# Fitting a minibinder to holo-[acyl-carrier-protein] synthase

The surface this binder covers on bacterial holo-[acyl-carrier-protein] synthase has two parts: strands where isoleucines lie among acidic side chains, and helices where arginines border a hydrophobic patch. The 63-residue minibinder meets them with three strands and a long loop. All structures and binding outcomes described here come from computation, not experiment.

Target sequence: MIEGIGIDIVEVERFKGAIERRGEGFLKRLFTDREILYARGKRRPEVHLAARFAAKVCVIKAFGSPLRFREVEILNEASGRPVVFAKALDKDFRISISITHDGGLAVAEALIERL

Starting binder: MKRKYIFEQILEFSDGTTETFTDTKIVDDDDDDDLDLQVTNQRPSSPGVIVSNTVTVRKVDLD

Computed backbone of the complex, before any changes:
Amino acid sequence: MIEGIGIDIVEVERFKGAIERRGEGFLKRLFTDREILYARGKRRPEVHLAARFAAKVCVIKAFGSPLRFREVEILNEASGRPVVFAKALDKDFRISISITHDGGLAVAEALIERL
Amino acid sequence: MKRKYIFEQILEFSDGTTETFTDTKIVDDDDDDDLDLQVTNQRPSSPGVIVSNTVTVRKVDLD
Repeated sequence: MIEGIGIDIVEVERFKGAIERRGEGFLKRLFTDREILYARGKRRPEVHLAARFAAKVCVIKAFGSPLRFREVEILNEASGRPVVFAKALDKDFRISISITHDGGLAVAEALIERL
Repeated sequence: MKRKYIFEQILEFSDGTTETFTDTKIVDDDDDDDLDLQVTNQRPSSPGVIVSNTVTVRKVDLD
């Protein structure tokens, strides 16, 4: 049974500008230390952060209940595949996400299934 | 500069039914309101399995 769906799009350069203007406190409200560390190791950290923000928005929309952005953590398996961790979504849910970026846009989609 | 993203998602299910979902997002160069999420749950009612998922995004300039 599908619990919910979500889609979002984020303009990468605008997102980067917001991080720069609002500073590290804002960055840490959105991302875990692990997510920040991962992105900082990449050639274009802003793309990876924007993509994760878009994905977090999608998960929160798909769940339909209040979650803080840091309560949805998006990491990568050794294969490079993204995986979602959210404590509030117990073993009764399956979360699927899709992320892509091109042309200065990060696009994400989420599906939450109730098991 | 102000623009509106309009999302349309069309789900097709194994029982032959379809469900269409829409959402919008307003982005303004002069503020970060779109980064302060307001939650809107969109929940399919079909008990079937999704066999097709089509997403269309359209941008409309507002000024």

Each step modifies the parent, the best design so far. Residues belong to the binder unless marked as the target's.

## Asparagine in place of Asp23 and Asp31, alanine in place of Asp34

Q: What comes of removing one negative charge from the second strand and two from the loop?

A: The change is predicted to be harmless, and the parent stays. Positions 23 and 34 lose salt bridges to the target's Lys61 and Arg14, respectively, and Asp32's pairing with target arginines is reduced. Asn31 keeps a backbone hydrogen bond with target Arg14. The lost charge pairs seem dispensable, perhaps because water competes for them.

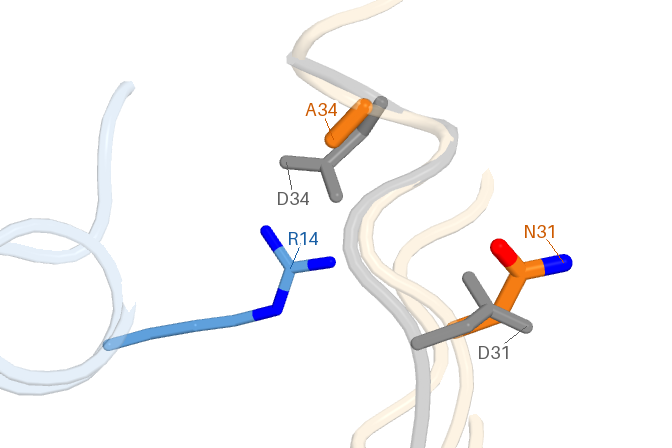
Asparagine in place of Asp31 and alanine in place of Asp34 beside target Arg14, with old side chains gray, new ones orange and target residues blue. Dashes in these pictures mark polar contacts in a single prediction; the text follows the consensus of the predictions, so the two can differ.

## Serine in place of Asp29, asparagine in place of Gln42, histidine in place of Gly48

Q: How do these polar loop substitutions fare?

A: Together they are predicted to be harmful and are dropped. The shorter Asn42 keeps the backbone hydrogen bond to the target's Ile5 but no longer rests against it. Ser29 only grazes target Arg14, and His48 finds no lasting partner. Lost packing may matter, though no single substitution can be blamed.

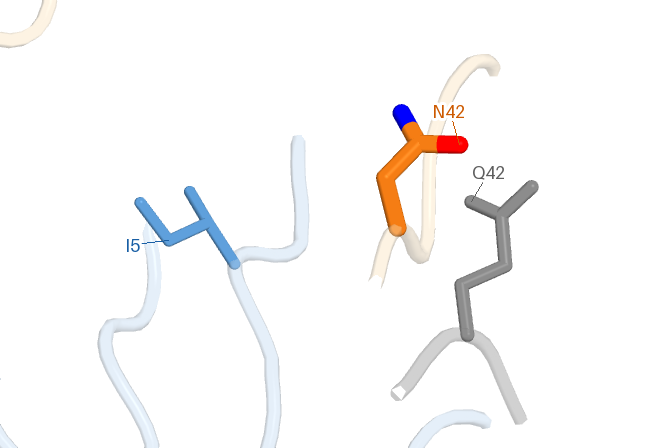
Asparagine in place of Gln42, beside target Ile5.

## Lysine in place of Asp33

Q: What does reversing this loop charge do?

A: It is predicted to be harmless, leaving the parent unchanged. Neither side chain makes steady contact with the target, which probably explains the indifference.

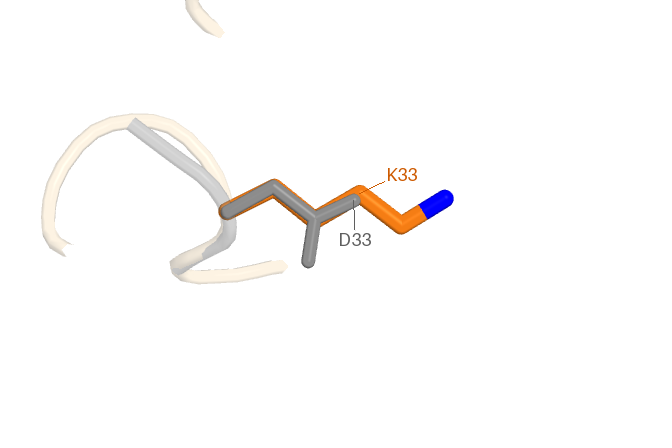
Lysine in place of Asp33, with no target residue near enough to draw.

## Phenylalanine in place of Leu35

Q: How does an aromatic ring compare with leucine at this loop position?

A: The prediction is neutral, so leucine stays. Leu35 lies against the target's Phe15, Phe26 and Phe53, and the ring also reaches its Arg14 and Ala18. Asp36 gains salt bridges, but Asp28 and Asp32 lose polar links to target Arg14, so gains and losses may cancel.

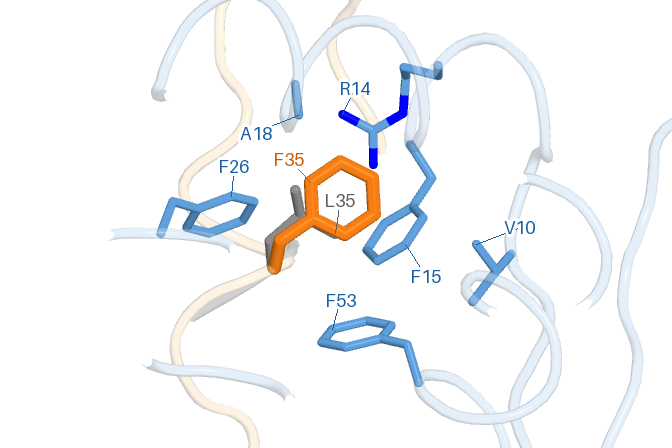
Phenylalanine in place of Leu35, among target Phe15, Phe26 and Phe53.

## Methionine in place of Asp29, tyrosine in place of Val39, arginine in place of Asn53

Q: What follows from larger side chains in the loop and third strand?

A: This step is predicted to be harmful and is discarded. Met29 rests on the target's Glu11 and Arg53 forms a salt bridge with its Glu109. However, Tyr39 loses valine's contact with target Gly64, and Asp32 loses bridges to target Arg14 and Arg22. Attractive new contacts need not improve the whole.

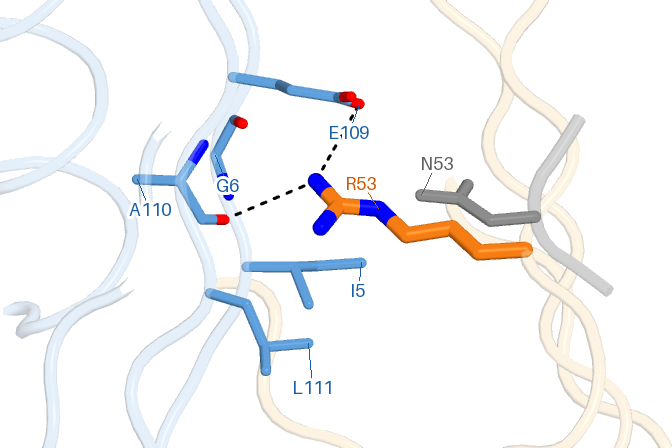
Arginine in place of Asn53, near target Glu109 and Ala110.

## Leucine in place of Arg3, isoleucine in place of Leu35, alanine in place of Pro47

Q: How do these aliphatic replacements in the first strand and loop compare with the parent?

A: They are predicted to be harmful, and none is kept. Leu3 cannot form arginine's salt bridge to the target's Glu11. Ile35, branched nearer the backbone, touches target Phe26 and Leu30 but leaves target Phe15 and Phe53. Either loss could contribute.

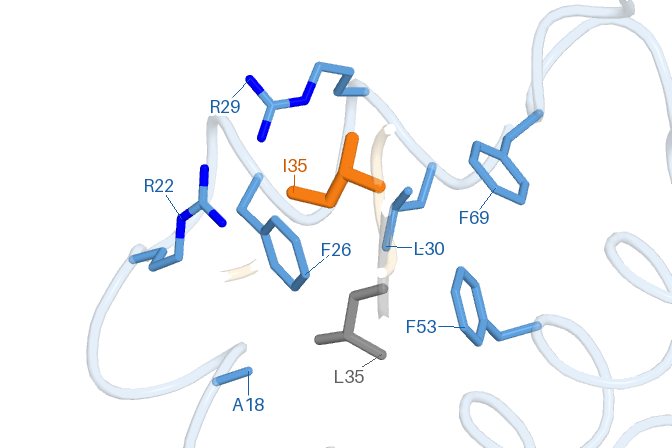
Isoleucine in place of Leu35, near target Phe26, Leu30 and Phe53.

## Tyrosine in place of Leu37

Q: What happens when this loop side chain becomes a phenol?

A: The substitution is predicted to be harmless, but is not adopted. Leucine touches the target's Val57, Ile60 and Phe69, whereas tyrosine touches only the first. The contacts do not explain why this costs nothing apparent.

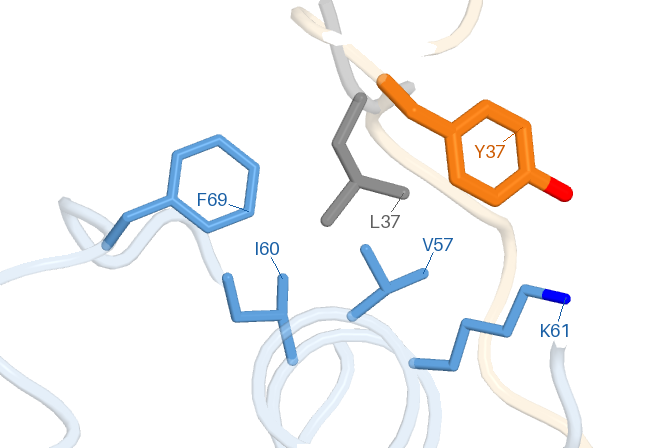
Tyrosine in place of Leu37, near target Val57, Ile60 and Phe69.

## Histidine in place of Lys25, aspartate in place of Leu35, tryptophan in place of Arg43

Q: What results from altering these charges in the second strand and loop?

A: The combination is predicted to be very harmful, and the parent stands. The variant cannot be placed reliably, so only the old contacts offer clues. Lys25 and Arg43 pair with the target's Asp8 and Glu3, respectively, and Leu35 sits among target phenylalanines, where burying a carboxylate would probably be costly.

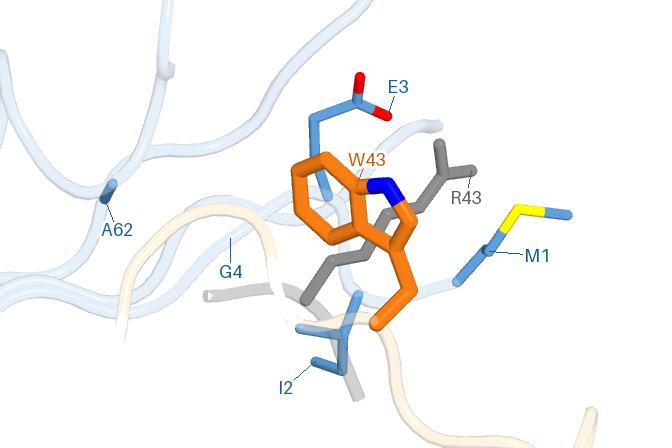
Tryptophan in place of Arg43, near target Ile2 and Glu3.

## Asparagine in place of Asp34, phenylalanine in place of Leu35, isoleucine in place of Leu37

Q: How does the binder respond to these closely spaced loop substitutions?

A: They are predicted to be helpful, and all three enter the new parent. Asn34 trades a salt bridge with the target's Arg14 for a backbone hydrogen bond. Phe35 lies against target Arg14, Phe15, Ala18 and Phe53, while Ile37 keeps leucine's partners and adds target Lys61. Asp33 now engages target Arg21 and Arg22. Since Phe35 alone is neutral, the gain presumably involves the other substitutions or their combination with it.

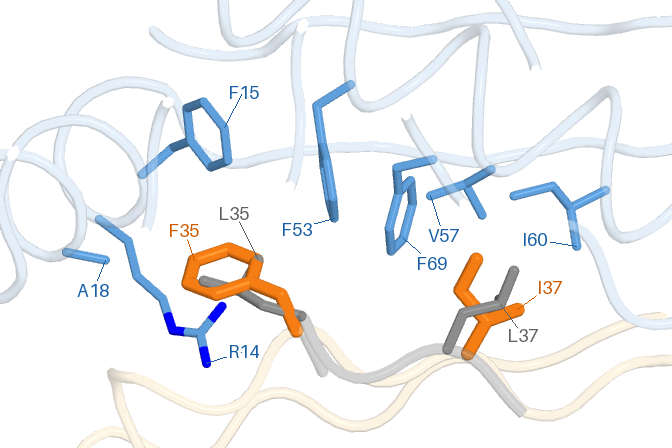
Phenylalanine in place of Leu35 and isoleucine in place of Leu37, near target Phe15, Phe53, Val57 and Ile60.

## Arginine in place of Gln9, lysine in place of Gln38, histidine in place of Asn41

Q: What is the effect of replacing these amides in the first strand and loop?

A: The predicted effect is helpful, and this design becomes the parent. Where Gln9 touches the target's Ile7, the longer, charged Arg9 lies on its Ile5, bonds to its Gly6 backbone and pairs with its Glu109. His41 stays against target Gly64 and adds hydrogen bonds to the backbone of target Glu3 and Ala62. Lys38, like glutamine, only brushes target Lys61. Positions 9 and 41 look the likelier contributors, but neither is isolated.

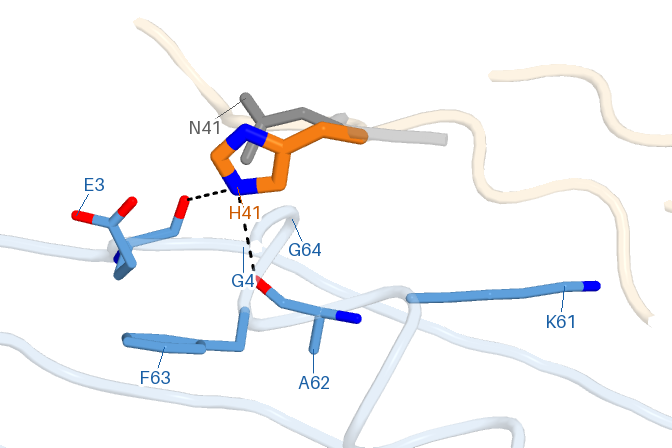
Histidine in place of Asn41, near target Glu3, Ala62 and Gly64.

## Tyrosine in place of His41

Q: How does a larger ring fare at this loop position?

A: It is predicted to be strongly harmful, so histidine stays. Tyrosine spreads over the target's Gly4, Ile5, Gly6, Ala62 and Ile112 but lacks histidine's hydrogen bonds to the target backbone. The binder shifts, and Tyr5, Phe7 and Arg9 lose contacts. The site seems to favor a compact hydrogen-bonding group.

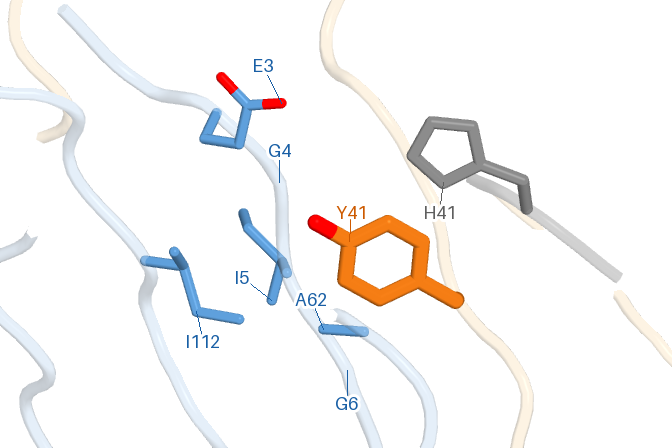
Tyrosine in place of His41, near target Gly4, Ile5 and Ala62, with the old binder laid onto the new pose.

## Tryptophan in place of Phe35

Q: What does a double ring change here in the loop?

A: The exchange is predicted to be harmless, and phenylalanine remains. Tryptophan keeps the same partners and adds the target's Phe26, while Arg9, Phe21 and Asp33 lose contacts. The patch apparently accepts extra bulk without rewarding it.

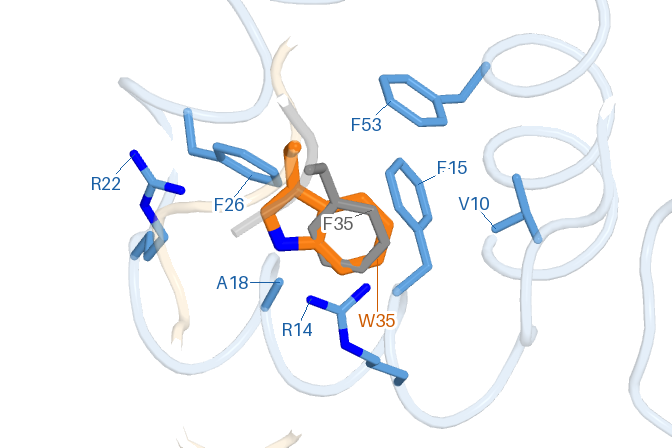
Tryptophan in place of Phe35, among target Phe15, Phe26 and Phe53.

## Phenylalanine in place of Asp28

Q: What if the second strand ends in an aromatic residue instead of an acid?

A: That is predicted to be harmful, and aspartate is retained. Both side chains merely skim the target's Arg14, so the contacts offer no explanation. Exposing a hydrophobic ring to water is one possible cost.

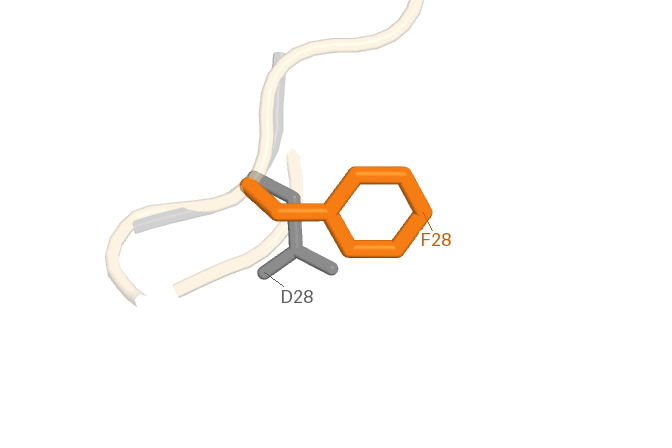
Phenylalanine in place of Asp28, with no target residue close enough to show.

## Tyrosine in place of Phe13, isoleucine in place of Phe21, threonine in place of Gln42

Q: How do these substitutions across the first two strands and loop turn out?

A: Predicted to be harmful, they are left behind. Ile21 and Thr42 both lose their predecessors' packing against the target's Ile5, although the backbone hydrogen bond at 42 survives. Tyr13 loses a faint contact with target Ile2. Uncovering target Ile5 is a plausible, unproven cause.

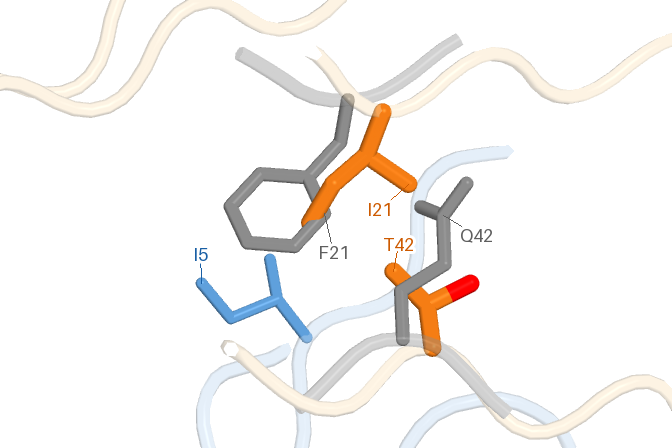
Threonine in place of Gln42 and isoleucine in place of Phe21, beside target Ile5.

## Methionine in place of Leu11

Q: What does a longer, flexible side chain do on the first strand?

A: The predicted result is neutral, and the parent carries on. Methionine settles against the target's Ile5, which leucine only grazes in this parent. The cost of ordering a flexible chain may offset the closer fit.

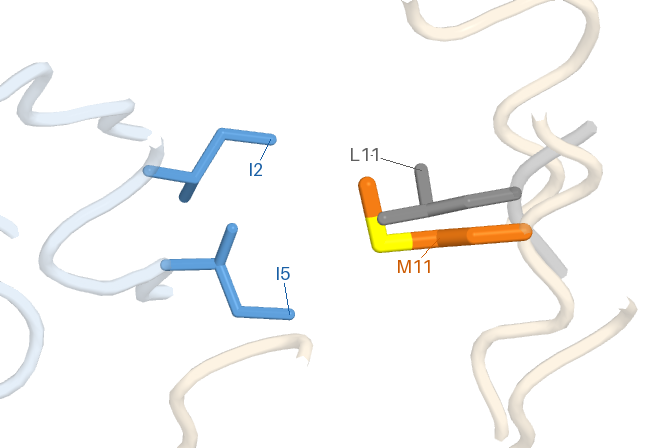
Methionine in place of Leu11, near target Ile2 and Ile5.

## Methionine in place of Arg3, valine in place of Gln42, tyrosine in place of Ile50

Q: Where do one first-strand and two loop substitutions leave the design?

A: They are predicted to be severely harmful and are rejected. No dependable bound arrangement emerges. Methionine lacks the charge that pairs Arg3 with the target's Glu11, valine adds branching where Gln42 bonds to its Ile5 backbone, and tyrosine might crowd its Ile2. These possibilities cannot be separated.

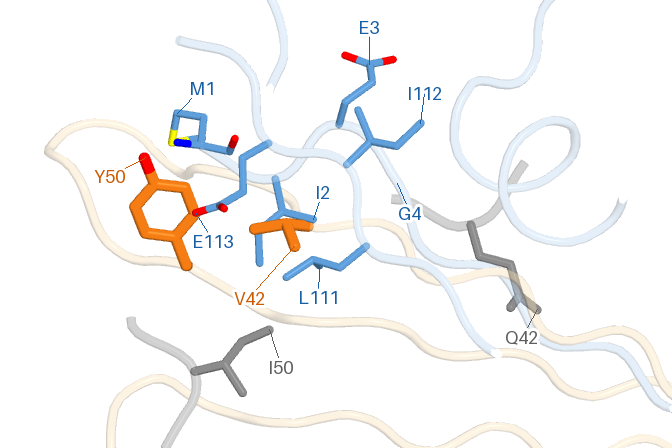
Tyrosine in place of Ile50 and valine in place of Gln42, near target Ile2 and Leu111, with the variant laid onto the parent's pose.

## Tyrosine in place of Asn34

Q: What happens when this small loop amide gives way to a phenol?

A: The substitution is predicted to be helpful and is carried forward. Asparagine offers only a backbone hydrogen bond with the target's Arg14. Tyrosine hydrogen-bonds to that arginine and nestles against it and target Phe15, Ala18, Phe26 and Phe53. Phe35 moves over to target Phe26, Arg29 and Leu30. Two adjacent rings now cover more of the helical patch, which probably outweighs contacts lost at Arg9, Phe21 and Asp32.

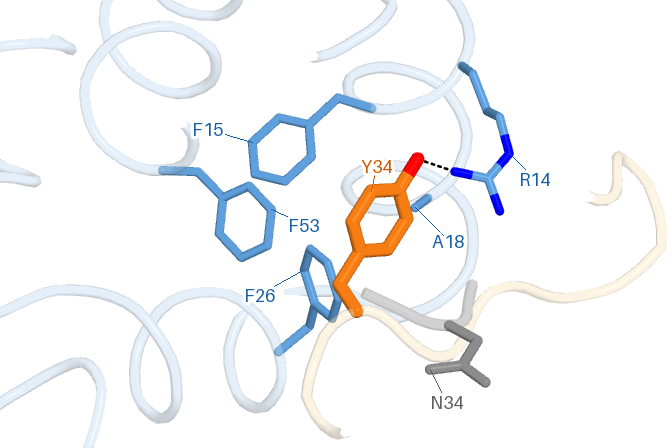
Tyrosine in place of Asn34, among target Arg14, Phe15, Phe26 and Phe53, with the old binder laid onto the new pose.

## What this target wants from a binder

The best design carries Arg9, Tyr34, Phe35, Ile37, Lys38 and His41. It is predicted to bind far better than the starting design, with a confidently modelled interface.

Final binder: MKRKYIFERILEFSDGTTETFTDTKIVDDDDDDYFDIKVTHQRPSSPGVIVSNTVTVRKVDLD

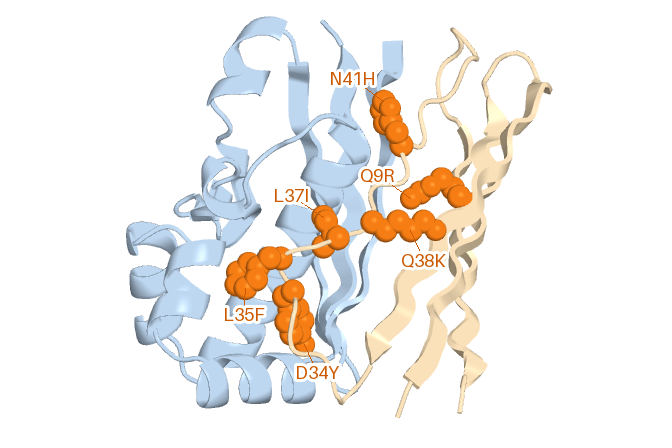
The final complex, with the target pale blue, the binder pale orange and side chains that differ from the start as orange spheres.

On the target's helices, the predictions favor broad hydrophobic cover: tyrosine at binder position 34, a large nonpolar neighbor at 35, and a residue such as isoleucine at 37. Only Tyr34 shows a benefit as a single substitution.

Along the target's strands, favored designs keep Tyr5 and Phe7 against its isoleucines and set Arg3, Arg9, Lys25 and Arg43 opposite its acids. They also have a compact hydrogen-bonding side chain, histidine, at 41 and retain glutamine at 42.

The predictions argue against tyrosine at 41 and phenylalanine at 28. Less certainly, because the substitutions come in groups, they discourage putting an acid at 35, shortening Gln42, or removing the positive charges that face the target's acidic residues.